The starting design is a nanobody that sits across a strand and neighbouring helices of the bacterial endoribonuclease YoeB, using all three CDR loops and part of its framework. All structures and binding effects described here are computed predictions, not measurements.

Target: MELRWSKNALKDIEYWKKTDSTKVKRIKELINNIVDSPYEGIGKPEPLRFEWTGYWSRRINSEHRLIYKYNEQYIEIVSCRYHYGK

Starting nanobody: QVQLVESGGGLVQPGGSLRLSCVDSRSTFPVLSMNWYRQAPGKERELVAALISGSSTYYADSVKGRFTISRDNAKNTVYLQMRDLKPEDTAVYYCNLMYLSPDIDDPWGQGTQVTVSS

Here is the predicted structure of the unmutated complex.
């Protein structure tokens, strides 16, 4: 299993490191849960639609989401700030 | 216990090169990214380069084309190769690893000083 971070997700995690480290811990918890159970678990996992078909979201909190794609070969983290689900 | 040791800093003339090393000699915990930061006197710490799992890299605009981050898995070591050094690169350089475990608080090393002066 390979973990991939987009450049946008890297910018988001650096934002959290500077502003609120509790979000970094939460993001790590979500990633660990995705590895164990990609489509079920903490953070109310939901599939995304339209141009994001194949991507999923998990709640960091009420305002922010972790957006990811999973297959048996990799987990790609696309963003971890703001609310992108439409 | 996680321990990070930076080395390779020093005094160098403008246009020179240095290679920084960061060794995690006491831990085999999985990591999400391996990062180099720097902090000049009176400024905030900034991310300079990152090696993300799966070979993706990030570089700050101020160092693109001059700095290269790399990893030697056999030695459990992360490198920052710095070339064409400028006075603006003068700072304490810190290694920081982002660990997968949420129970690890991603410790910082003590840093290594890089000084670029004629």

Numbering is sequential along each chain, with no antibody scheme. The binder's Leu32, Ile52 and Met98 gather around target Trp5, and its Tyr58 rests against target Leu10. Framework Tyr37 hydrogen-bonds to target Glu14 and Lys17, while CDR3 holds target Lys28 through backbone hydrogen bonds and a salt bridge.

The first mutant is I52L/G54R, in CDR2, where Ile52 lies against target Trp5 and Gly54 only grazes target Glu2 and Leu3. Predicted affinity increases, and this becomes the current lead. Leu52 adds a backbone-to-backbone hydrogen bond with Trp5 and reaches target Leu10, while Arg54 meets Glu2 and bonds to it through the backbone. A closer fit along the target strand may explain the gain, though this mutant cannot separate the two edits.

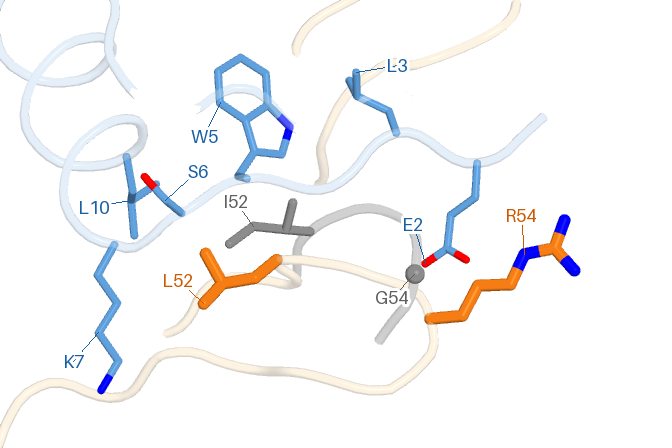
I52L/G54R near target Glu2, Trp5 and Leu10, with old side chains gray, new ones orange and target residues blue. Throughout, dashed lines are the polar contacts of just the one model drawn; the discussion ignores those that don't recur across predictions.

R54M/S101D/I104V replaces the arginine beside target Glu2 and two CDR3 residues whose backbones bond to target Lys28. The calculation disfavors it. Met54 keeps the backbone bond but no longer packs against Glu2, and both CDR3 positions lose their bonds to Lys28. Any of these losses could contribute.

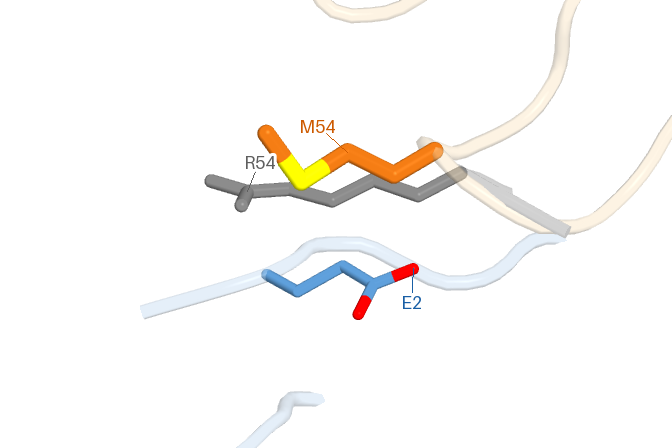
R54M beside target Glu2.

L52I/Y58K/M98Q alters three residues that together cover target Trp5, Leu10, Ile13 and Lys28. Predicted affinity decreases sharply. No reliable bound arrangement emerges, so the new contacts are unknown, but polar side chains plausibly suit this largely hydrophobic patch poorly.

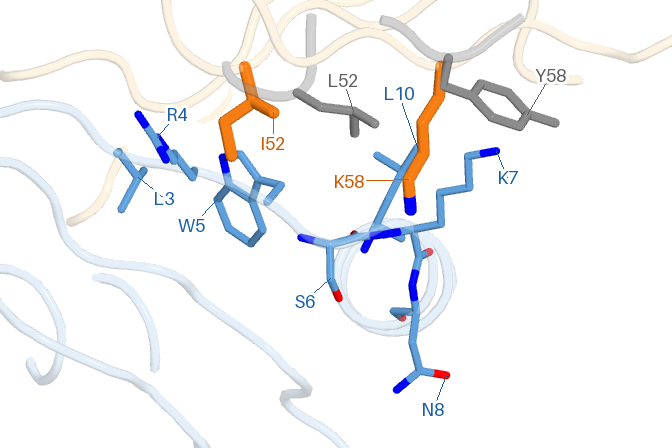
L52I/Y58K laid onto the earlier design's pose, near target Trp5, Lys7 and Leu10.

S53A removes the hydroxyl from a CDR2 serine that touches target Arg4. This is predicted to diminish binding greatly. Ala53 contacts target Glu2 instead, binder Ala50 leaves target Leu10, and binder Ser101 loses its bond to target Lys28. Such scattered changes suggest a shift in seating, though they hardly explain so large a penalty.

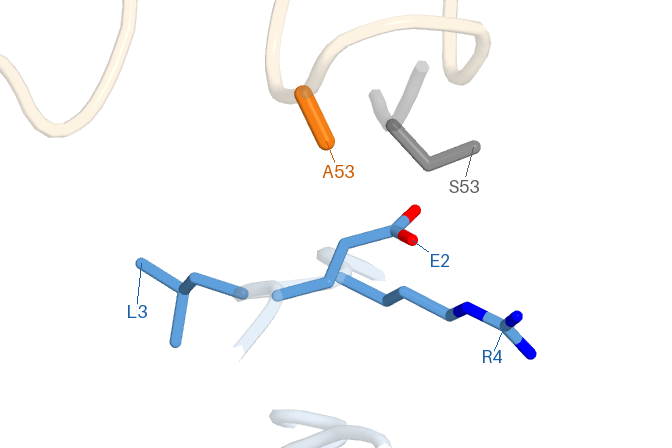
S53A near target Glu2, Leu3 and Arg4.

Y99L changes a CDR3 residue whose backbone bonds to target Lys28. Predicted affinity is essentially unchanged, and the current lead stays. Leu99 keeps that bond despite some rearranged contacts elsewhere, suggesting that the aromatic ring is dispensable.

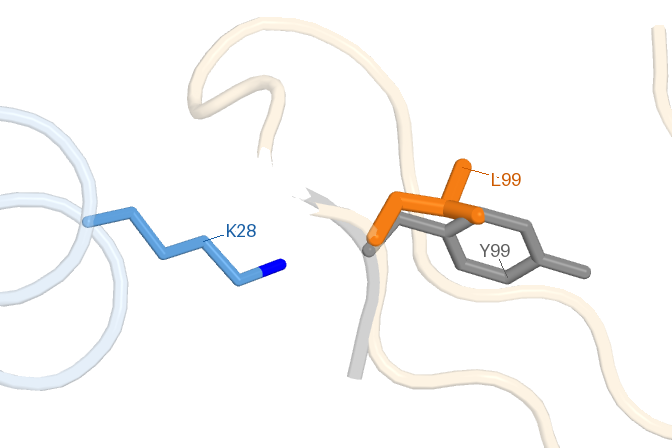
Y99L beside target Lys28.

R54S shortens the binder side chain lying against target Glu2. The mutant is inferior by the score. Ser54 makes no lasting contact with the target, which suggests that arginine's reach, and perhaps its positive charge, is useful beside this glutamate.

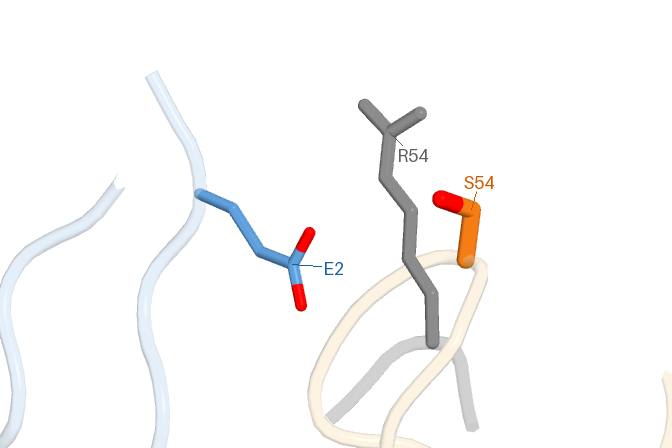
R54S beside target Glu2.

L52I restores the starting residue where the binder's leucine touches target Trp5 and Leu10. The reversal is expected to hurt binding. Ile52 still meets Trp5 but loses both the backbone bond and the Leu10 contact. Because these side chains are isomers, shape is the likely cause: isoleucine branches closer to the backbone.

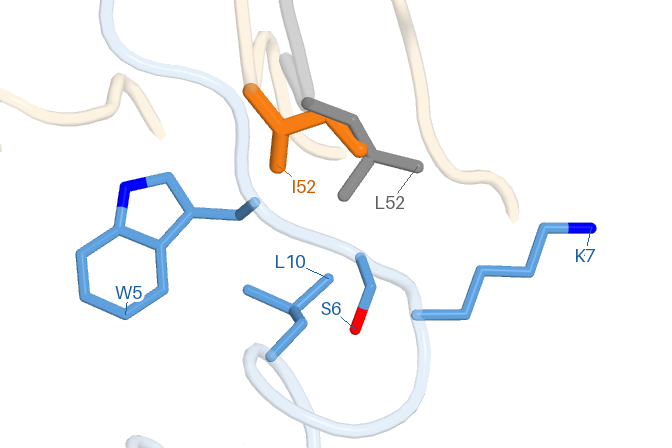
L52I near target Trp5 and Leu10.

Y58L swaps the CDR2 ring resting on target Leu10 for a smaller aliphatic group. The calculation strongly disfavors the swap. Leu58 still touches Leu10, but binder Leu47 no longer does, and binder Leu52 loses its backbone bond to target Trp5. The tyrosine may help position its neighbours in a way that hydrophobicity alone cannot.

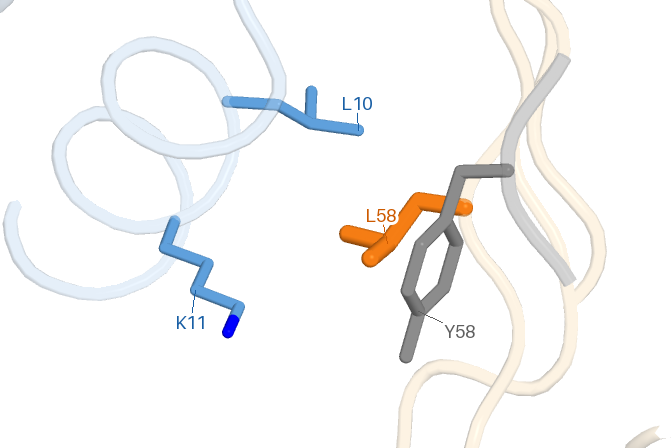
Y58L near target Leu10 and Lys11.

S33I edits a CDR1 serine that only brushes target Trp5 and Lys17. It is predicted to boost binding and joins the current lead. Ile33 packs against Trp5, and binder Asn35 gains a hydrogen bond to target Glu14. The larger nonpolar group probably fills space beside the indole ring.

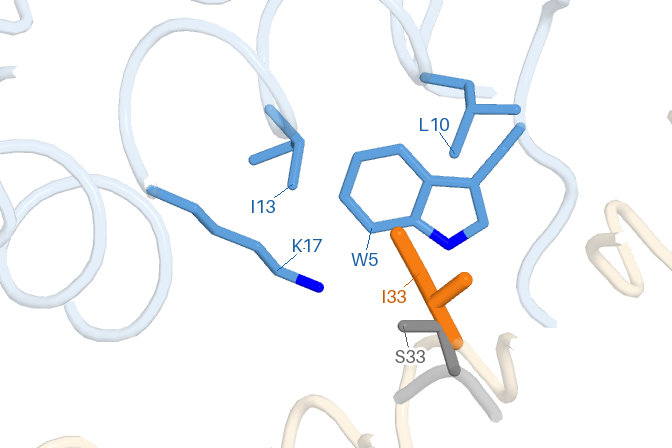
S33I among target Trp5, Leu10, Ile13 and Lys17.

L52E/P102H replaces the leucine on target Trp5 and Leu10 and the CDR3 proline on target Lys25, Lys28 and Glu29. A large decrease in predicted affinity follows. Glu52 touches target Arg4 and Trp5 but gives up Leu10 and the backbone bond, while His102 loses Lys25. New polar contacts elsewhere in CDR2 do not compensate. Putting a charge on a hydrophobic patch may be costly, although the histidine could share the blame.

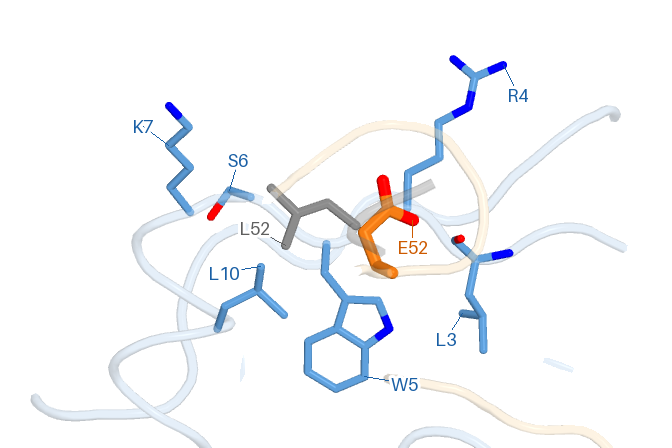
L52E near target Arg4, Trp5 and Leu10.

In P30T/S53G/Y99L, the binder's old proline has no stable contact, its serine touches target Arg4, and its tyrosine bonds through the backbone to target Lys28. The combination is superior by the score, and all three edits enter the current lead. Thr30 and Gly53 only skim the target strand, and Leu99 keeps its bond. However, binder Arg54 gains a salt bridge to target Glu2 and binder Leu52 reaches target Lys7, while a few other contacts lapse. Glycine may let CDR2 settle differently, but its contribution is not isolated.

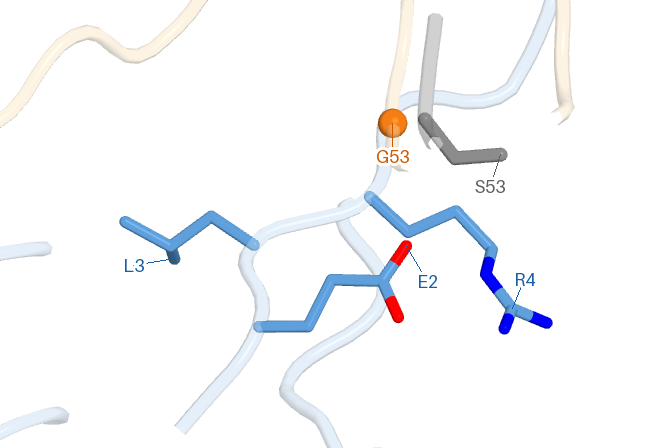
S53G near target Glu2, Leu3 and Arg4.

T57Q/P102H changes a threonine just within reach of target Lys7 and the proline now resting on target Lys25 and Glu29. Together they are predicted to diminish binding. Gln57 remains peripheral, His102 keeps only Glu29, and binder Leu100 loses its backbone bond to target Asn32. These changes point toward CDR3 without ruling out the glutamine.

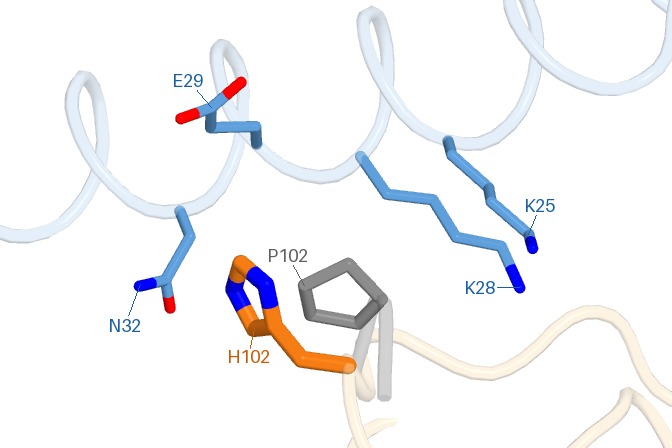
P102H near target Lys25, Lys28, Glu29 and Asn32.

S101W enlarges a CDR3 residue in marginal contact with target Lys28 and Asn32. Predicted affinity decreases. Trp101 scarcely meets the target, although binder Asp103 gains a salt bridge to target Lys25. The contacts do not explain the decline.

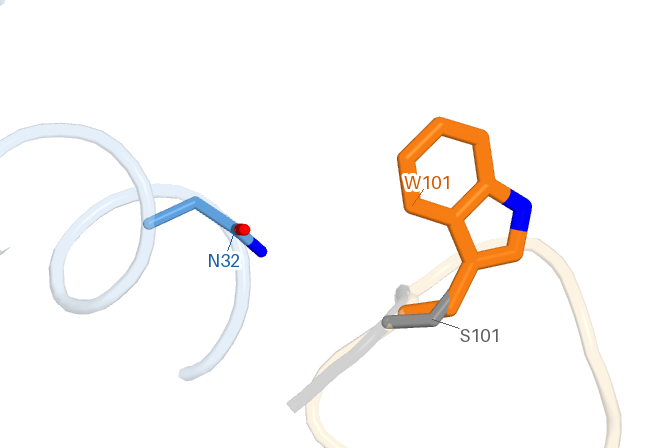
S101W beside target Asn32.

P102Y replaces only the proline against target Lys25 and Glu29. This mutant is inferior to the current lead by the score. Tyr102 keeps both contacts and adds target Lys28, yet binder Leu100 again loses its bond to target Asn32. Proline's restricted backbone may hold the loop in a shape that matters more than extra contact.

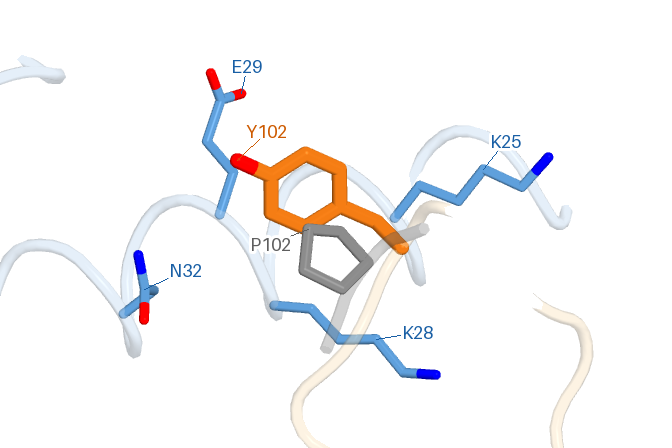
P102Y near target Lys25, Lys28, Glu29 and Asn32.

I33P/I104V edits two isoleucines, the first now packed against target Trp5 and Leu10 and the second grazing target Lys28. The pair is expected to hurt binding severely. Pro33 retains only Trp5, Val104 has no steady contact, and binder Leu32 stops packing on Trp5. Proline may distort CDR1, though the valine's share is unknown.

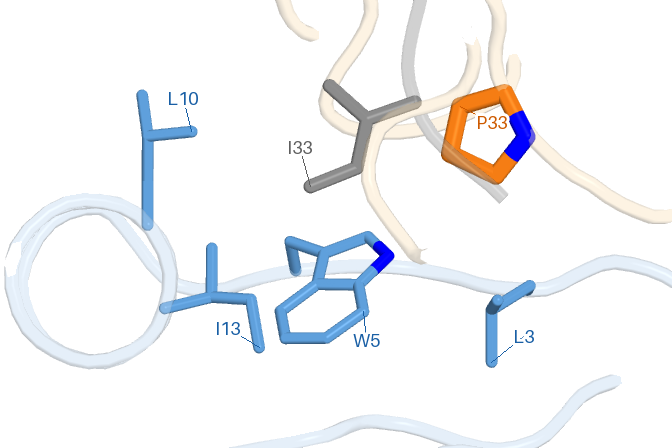
I33P among target Leu3, Trp5, Leu10 and Ile13.

M98F puts a ring in place of the methionine touching target Trp5, Ile13 and Lys28. Predicted binding holds about level, so the edit is not carried forward. Phe98 keeps those partners and adds target Lys17 and Val24. The site seems to accept a larger hydrophobic group without rewarding it.

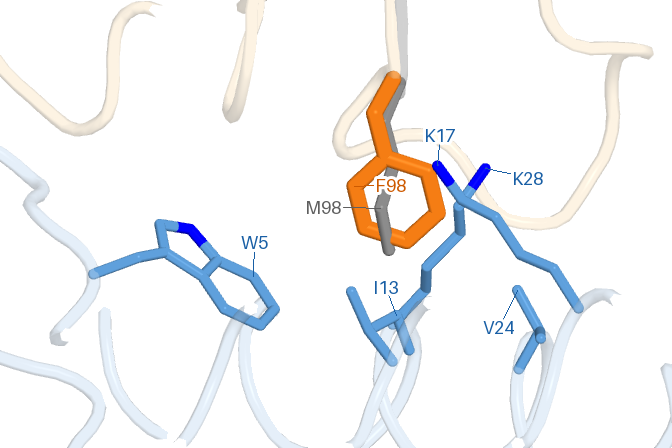
M98F among target Trp5, Ile13, Lys17, Val24 and Lys28.

The best design overall carries P30T/S33I/I52L/S53G/G54R/Y99L. It is far superior to the start by the score, and its interface is predicted with confidence.

Final nanobody: QVQLVESGGGLVQPGGSLRLSCVDSRSTFTVLIMNWYRQAPGKERELVAALLGRSSTYYADSVKGRFTISRDNAKNTVYLQMRDLKPEDTAVYYCNLMLLSPDIDDPWGQGTQVTVSS

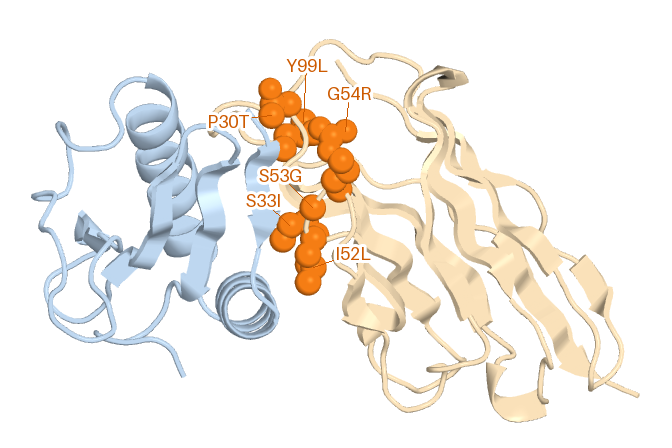
The final complex, with the target pale blue, the binder pale orange and side chains that differ from the start as orange spheres.

Against YoeB, the predictions favor a well-fitted hydrophobic cover over target Trp5 and Leu10: isoleucine at binder position 33, leucine at 52 and tyrosine at 58, supported by Leu32 and either methionine or phenylalanine at 98. Beside target Glu2 they favor arginine at 54, with glycine at 53 in the best combination. Polar anchors complete the modelled interface: binder Tyr37 bonds to target Glu14 and Lys17, binder Asp106 and the backbone at 99 hold target Lys28, and the backbone at 100 bonds to target Asn32.

The predictions also favor keeping binder Pro102 and avoiding isoleucine at 52, alanine at 53, serine at 54, leucine at 58 and tryptophan at 101. Charged residues on the hydrophobic patch and proline at 33 look risky too, though they appear only alongside other edits.